Fitting a nanobody to a DUF3630 family protein

How can one small protein surface satisfy aromatic rings, polar groups and charges of both signs at once? That is the problem posed by this site on a DUF3630 family protein from Chitinophagaceae, where a helix lies beside a stretch of sheet. Nothing here is measured: the structures are predicted, and every verdict on binding is computed from their interfaces.

Target sequence: MRPNDYNTNTTIIDDNATLQQFYGLTNELSRIRKVRFTSKHDEIDNIEWNFKYRGYPLSLNYSIYSGVTLTPQNSKDAKVVIELAGKLKSKTAHQ

Starting nanobody: EVQLVESGGGVVQPGGSLRLSCVASRITVRGRPMAWYRQTPGNQRDWLATIFSRDITGYADSVKGRFTVSRDNAKNTVYLQMNSLRPEDTALYYCRDELTDYWGQGTLVTVSS

Predicted structure:
Amino acid sequence: MRPNDYNTNTTIIDDNATLQQFYGLTNELSRIRKVRFTSKHDEIDNIEWNFKYRGYPLSLNYSIYSGVTLTPQNSKDAKVVIELAGKLKSKTAHQ
Amino acid sequence: EVQLVESGGGVVQPGGSLRLSCVASRITVRGRPMAWYRQTPGNQRDWLATIFSRDITGYADSVKGRFTVSRDNAKNTVYLQMNSLRPEDTALYYCRDELTDYWGQGTLVTVSS
């Protein structure tokens, strides 16, 4: 099945983020313990940063249309995404 | 306008080392997300490494442990130290300012026996 489980597994971090705010958020992500970046894919209207958090493969995504989202690469890891999203949202609430 | 100038590429044998430099102008590299990419013929540019604010770094799995990104704020320069080079590391290497989407012209690294 395709990643069309998208709305049940994807967490919106900031649906109105600019590119600069996205890179600020990736800087905050880099400071969280047990985060290790693994690959990055740049396209014209979106960016996909792949990383592992506590060994779980996740993606932080930027879209010029929908802002910043956090997605598990494995649909079984949705709870890990919710945990990490909470940490990231608390940091962006001050910006 | 932003200019990024890469240098330090060359021909090395497998297992060798090179240090690439990226000198920036019209921006300061201090605190700015700066990245290295590489490109082989017929392929898209591949992300290798980013240095974030406070000099936190991230690496693609393919280069982790072999490549190190760093910067010298006084010289406004970003570096890529490449160790244990392999033939598959042969590519044109680019420095990028991710905030403004400016790229350098690239520096060629050839790893051949």

Residues are numbered sequentially along each chain, not by an antibody scheme. The target's helix presents Q20, Y23, T26, N27, S30 and R31, and its strands present R36, F37, T38, S39, K40, D42 and W49. The nanobody meets them with its framework and its binding loops, the CDRs. Each round mutates the baseline, the best design so far, and is judged against it.

Round 1. What happens when the binder's CDR3 takes E to I at position 98 and L to F at position 99?

Result: The variant is a far poorer predicted binder, with no reliable pose. Both original residues rest against target Y23, and E98 also forms a salt bridge with target K40. The pair removes that charge and adds bulk, but their effects cannot be separated.

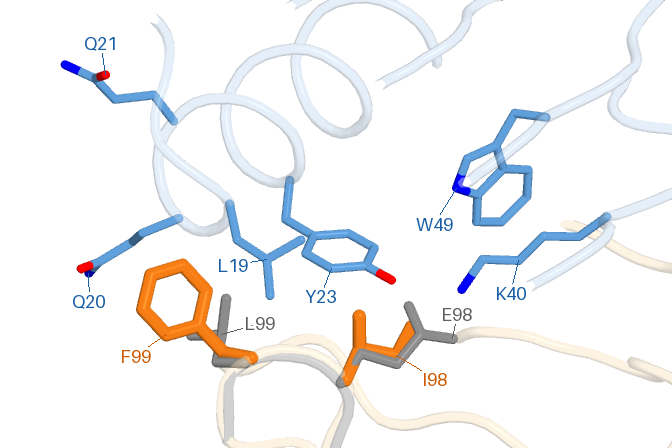
E98I and L99F, overlaid on the earlier pose near target Y23 and K40, with old side chains gray, new ones orange and target residues blue. In every panel, a dashed line is a polar contact in that particular model; the text follows the consensus of the predictions, so the two can differ.

Round 2. How does F to Y at position 52, in the binder's CDR2, fare?

Result: The mutation is predicted to be very harmful, and the complex can no longer be modelled with confidence. Binder F52 nestles among target T26, N27, S30, F37 and W49, bridging helix and sheet. Tyrosine adds only a hydroxyl, which suggests a pocket with little spare room or no partner for that group.

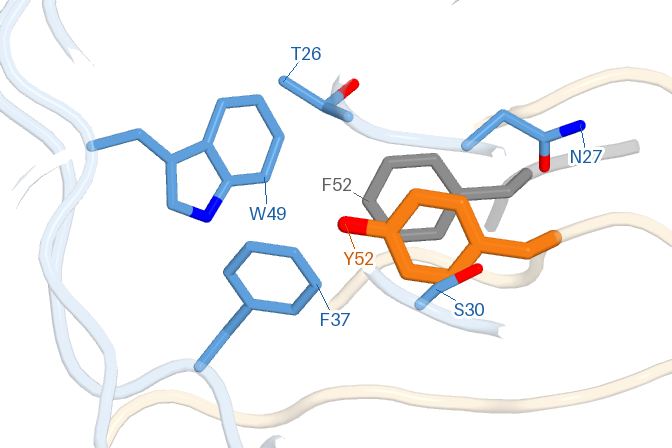
F52Y among target T26, N27, S30, F37 and W49.

Round 3. What follows from I to F at position 56, in the binder's CDR2?

Result: This is predicted to be harmless, with no real gain, so the baseline keeps I56. Both side chains lie against target S30 and R31. The spot seems to have room for a ring without rewarding it.

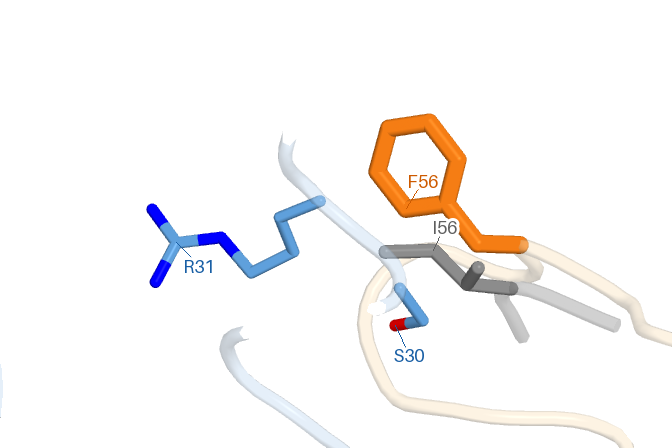
I56F beside target S30 and R31.

Round 4. What does L to Y at position 99 do in the binder's CDR3?

Result: The variant is expected to be a stronger binder and becomes the baseline. Like leucine, the tyrosine leans on target Y23, and elsewhere binder R54 now packs against target R31. Contact between two aromatic rings may help, though the gain could also come from that distant adjustment.

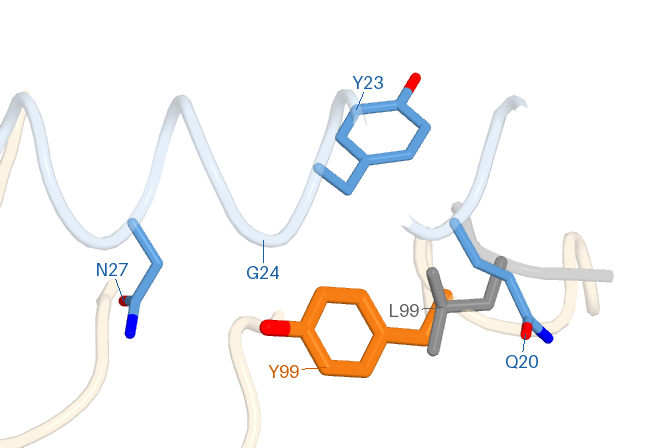
L99Y near target Q20, Y23 and N27.

Round 5. How does the binder respond to P to Q at position 33, in CDR1?

Result: The mutation is computed to be unfavorable and is dropped. Proline sits against target N27, whereas glutamine hydrogen-bonds to target T26. Meanwhile, binder framework residue Y37 loses its hydrogen bond to target D42. The new polar contact apparently does not repay what is given up.

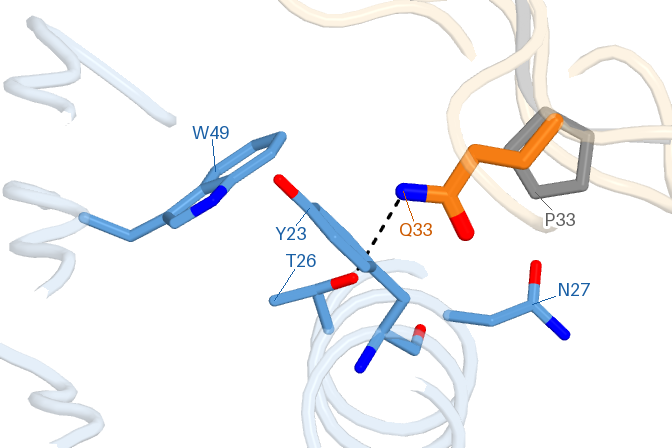
P33Q near target Y23, T26 and N27.

Round 6. What comes of E to P at position 98, in the binder's CDR3?

Result: A much weaker binder is expected, and no dependable pose emerges. Binder E98 touches target Y23 and pairs with target K40, though it also lies near the like-charged target D42. Proline removes the charge and restricts the backbone, which this version of the loop, with Y99 next door, may not accommodate.

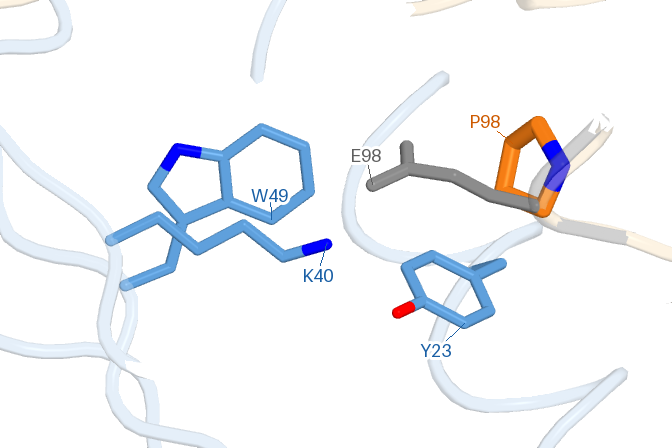
E98P, overlaid on the earlier pose near target Y23, K40 and W49.

Round 7. What if the binder takes P to L at position 33 in CDR1, with E to D at position 98 and D to G at position 101 in CDR3?

Result: The combination is computed to be favorable, and all three mutations enter the baseline. Binder L33 packs against target Y23, where proline touched target N27. The shorter D98 keeps the Y23 contact and the salt bridge to target K40, without the close approach to target D42. Binder position 101 has no consistent contact before or after. Better nonpolar cover of Y23 and less repulsion are both plausible, but no single mutation can be credited.

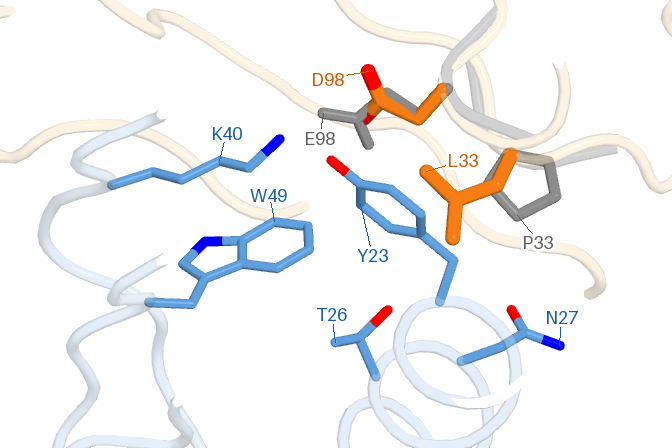
P33L and E98D near target Y23, N27 and K40.

Round 8. How does F to M at position 52, in the binder's CDR2, turn out?

Result: It gives a far poorer predicted binder that lacks a convincing pose. Methionine is hydrophobic but flexible, and probably cannot replace the flat ring that binder F52 sets against target F37, W49 and the helix.

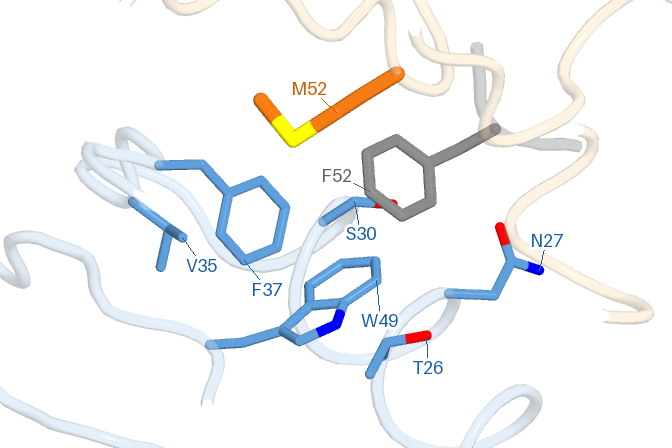
F52M among target T26, N27, S30, F37 and W49.

Round 9. In the binder's CDR2, what is the effect of S to D at position 53, R to A at position 54 and Y to F at position 59?

Result: Together they are predicted to be very harmful. Binder D53 keeps the backbone hydrogen bond to target N27 and gains a salt bridge with target R31, but loses serine's other hydrogen bond to N27. A54 only grazes R31, where arginine packed, and position 59 remains at the fringe of target F37 and T38. Binder W47 also loses contact with target W49. These losses seem to outweigh the new charge pair.

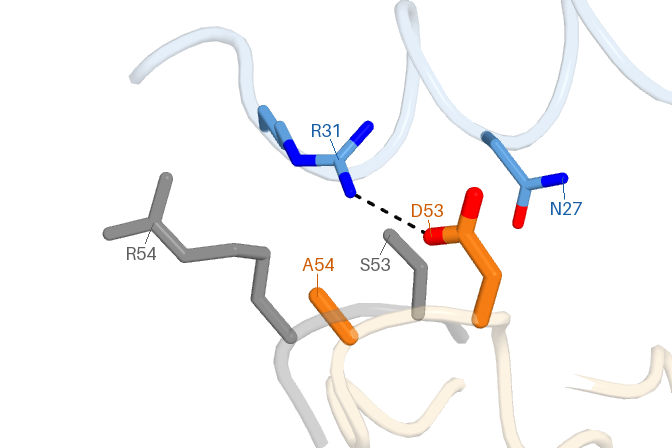
S53D and R54A beside target N27 and R31.

Round 10. What about F to M at position 52 together with I to V at position 56, both in the binder's CDR2?

Result: The pair is computed to be strongly unfavorable, leaving the pose uncertain. Valine shortens the side chain that lies on target S30 and R31. However, M52 alone already has this outcome, so little can be learned about V56.

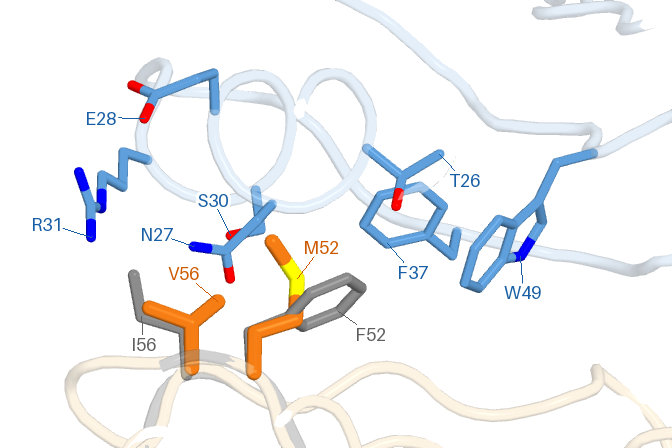
F52M and I56V, overlaid on the earlier pose near target S30, R31, F37 and W49.

Round 11. What happens with D to P at position 98 and Y to L at position 99, in the binder's CDR3?

Result: This is a better predicted binder, and both mutations join the baseline. Binder P98 keeps contact with target Y23 but gives up the salt bridge to target K40. L99 packs against target Q20 and Y23, while the backbone hydrogen bond that Y99 made to Q20 disappears. Binder Y37 gains packing against target D42.

The K40 salt bridge is therefore dispensable in this model. In round 6, proline accompanied P33, Y99 and D101, and here it accompanies L33, L99 and G101, so its value appears to depend on the surrounding binder residues.

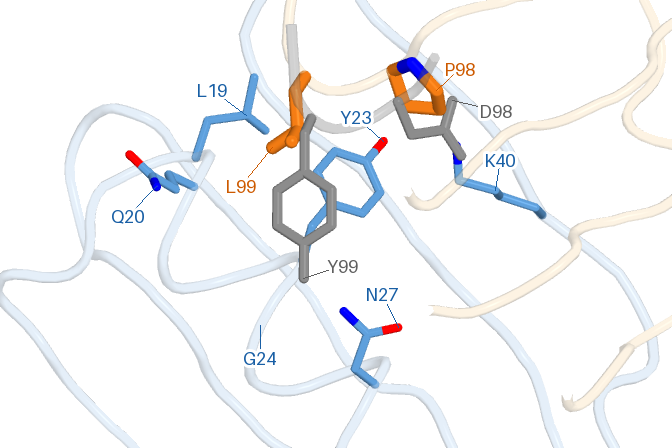
D98P and Y99L near target Q20, Y23 and K40.

Round 12. How does the binder fare with S to G at position 53 and Y to V at position 59 in CDR2, plus R to K at position 96 in CDR3?

Result: Predicted binding is far weaker, and no pose is trustworthy. Glycine removes the hydroxyl that binder S53 offers target N27. Lysine keeps the charge of R96 but may not reproduce its salt bridge to target D42. Y59 hardly meets the target, though it could support the binder's own structure. Any of the three might be responsible.

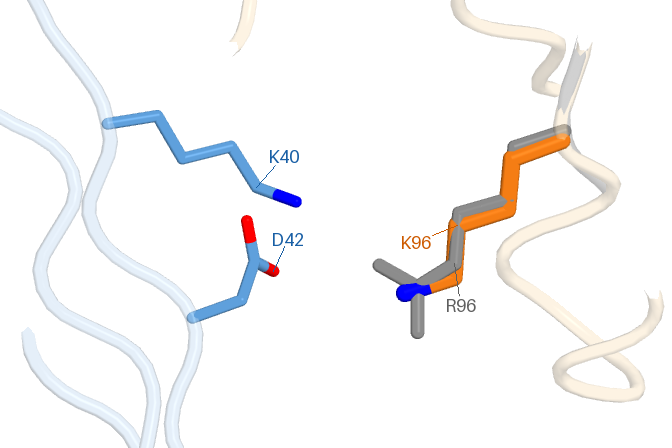
R96K, overlaid on the earlier pose beside target K40 and D42.

Round 13. What does F to Q at position 52 do in the binder's CDR2?

Result: The mutation is computed to be highly unfavorable, and the binder has no well-defined placement. A flexible polar amide replaces the ring next to target F37 and W49. Taken with tyrosine and methionine, this suggests that the pocket selects for both shape and nonpolar character.

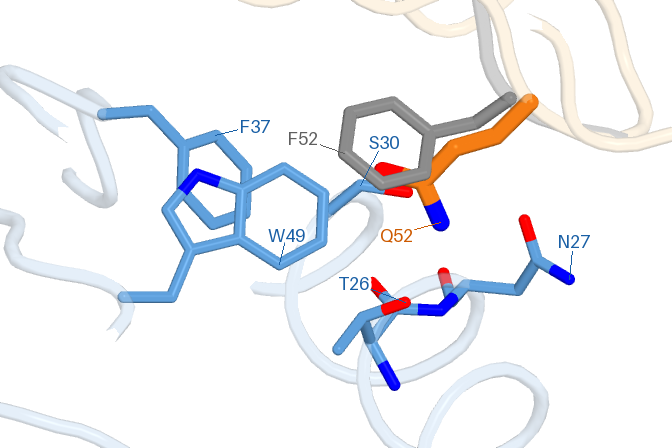
F52Q, overlaid on the earlier pose among target T26, N27, S30, F37 and W49.

Round 14. What follows when the binder's CDR2 takes T to I at position 50, R to W at position 54 and I to Y at position 56?

Result: The variant is expected to be a weaker binder. Binder I50 touches target W49 just as threonine does. W54 keeps packing on target R31, removes the like-charge pairing, and adds packing and a hydrogen bond to target S30. Y56 holds S30 but loses R31. These contacts do not readily explain the decline.

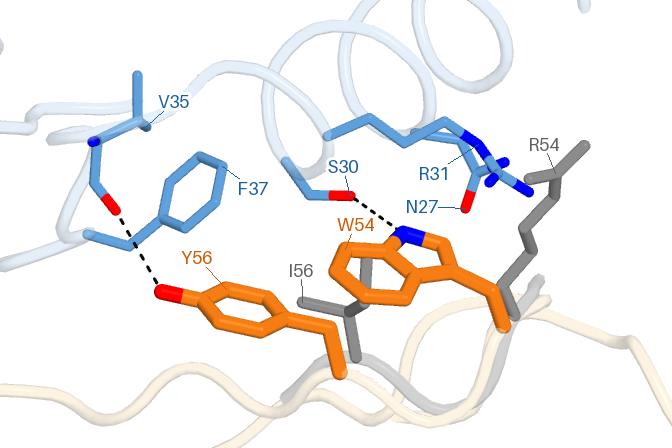
R54W and I56Y near target S30 and R31.

Round 15. What is the effect of L to I at position 33 in the binder's CDR1, with S to I at position 53 and G to E at position 58 in CDR2?

Result: The set is predicted to be very harmful and yields no credible pose. Binder I33 changes the branching of the side chain on target Y23, and I53 has no hydroxyl for target N27. E58 adds bulk and charge where glycine just brushes target F37. The blame cannot be divided among them.

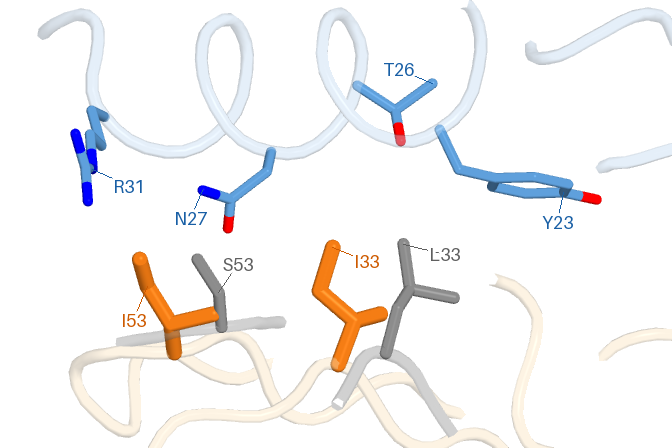
L33I and S53I near target Y23, N27 and R31.

Round 16. How about L to V at position 33 in the binder's CDR1, with F to V at position 52 and I to W at position 56 in CDR2?

Result: This is a much poorer predicted binder, without a settled pose. The valines shrink the side chains on target Y23 and in the pocket by target F37 and W49, while tryptophan enlarges the one on target S30 and R31. Losing binder F52 is the likeliest cause, given its single substitutions, although it is not isolated here.

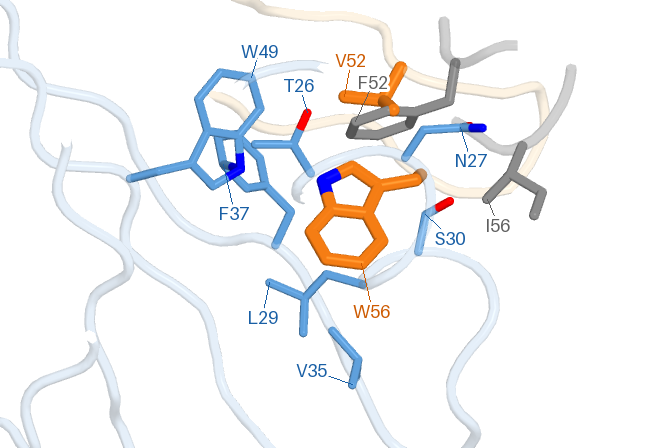
F52V and I56W near target T26, S30, F37 and W49.

Round 17. What comes of R to E at position 54, in the binder's CDR2?

Result: The reversal is computed to be strongly unfavorable, and the model finds no firm pose. Binder R54 lies against target R31 despite their shared charge, so an acid might seem a natural partner. Arginines can stack through their flat ends, however, and such packing may matter more here than charge.

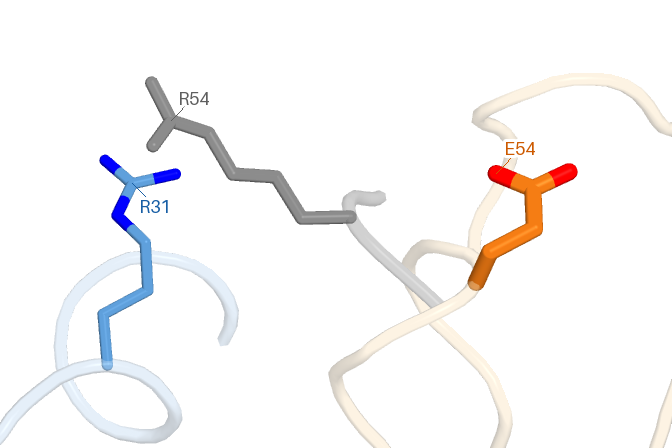
R54E, overlaid on the earlier pose beside target R31.

Round 18. What happens with L to F at position 33 in the binder's CDR1, R to H at position 54 in CDR2 and P to D at position 98 in CDR3?

Result: A far weaker binder is expected. Binder F33 spreads from target Y23 onto T26 and N27, and H54 still touches target R31. D98 restores the salt bridge to target K40 but sits near the like-charged target D42. Elsewhere, binder F52 loses its packing on N27 and binder Y37 its packing on D42. The larger ring may crowd F52, but the three mutations remain entangled.

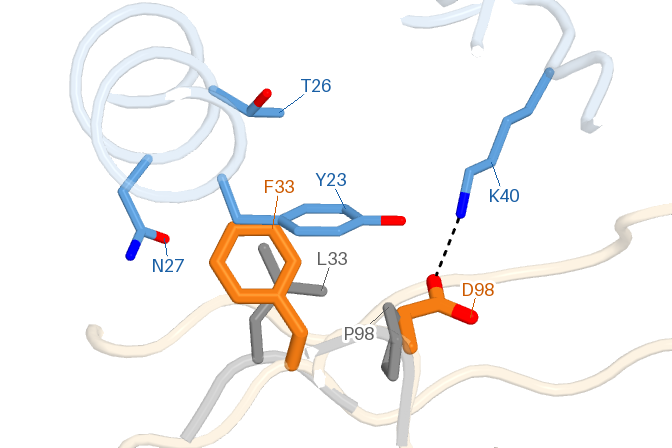
L33F and P98D near target Y23, T26, N27 and K40.

The best design overall comes from round 11. It is a far better predicted binder than the start, with a confidently modelled interface. Its net mutations are P to L at position 33, E to P at position 98 and D to G at position 101.

Final nanobody: EVQLVESGGGVVQPGGSLRLSCVASRITVRGRLMAWYRQTPGNQRDWLATIFSRDITGYADSVKGRFTVSRDNAKNTVYLQMNSLRPEDTALYYCRDPLTGYWGQGTLVTVSS

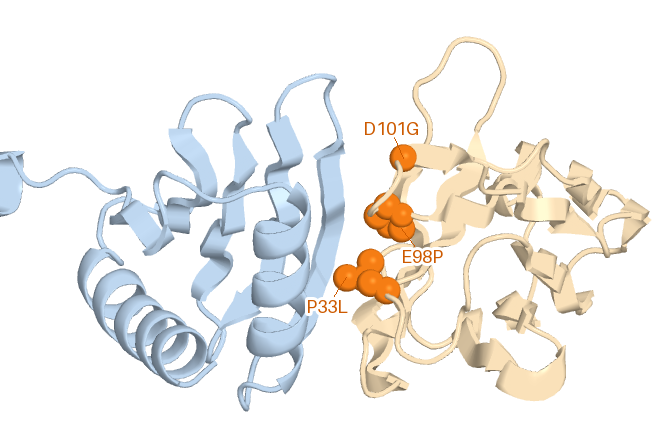
The final complex, with the target pale blue, the binder pale orange and side chains that differ from the start as orange spheres.

What does this target want from a binder? Above all, the predictions favor phenylalanine at binder position 52, between the target's helix and its F37 and W49. Beside it, they favor keeping the small hydrogen-bonding S53 for target N27 and the long R54 against target R31, although position 53 is never changed alone. Binder position 56 accepts isoleucine or phenylalanine. Around target Y23, the favored arrangement is a nonpolar cluster of binder L33, P98 and L99, with the preferences at 98 and 99 depending on context.

On the target's strands, the best model retains contacts that are largely untested by mutation. Binder Y37 hydrogen-bonds to target K40 and D42, and binder R96 pairs with D42. Binder W47 and T50 pack against target W49, while binder D61 and K64 engage target R36 through T38.

The predictions argue against replacing binder F52, even with tyrosine, and against glutamine at binder position 33 or glutamate at 54. They also discourage trading existing packing for an extra salt bridge or hydrogen bond, since several variants gain such a contact and are still poorer predicted binders.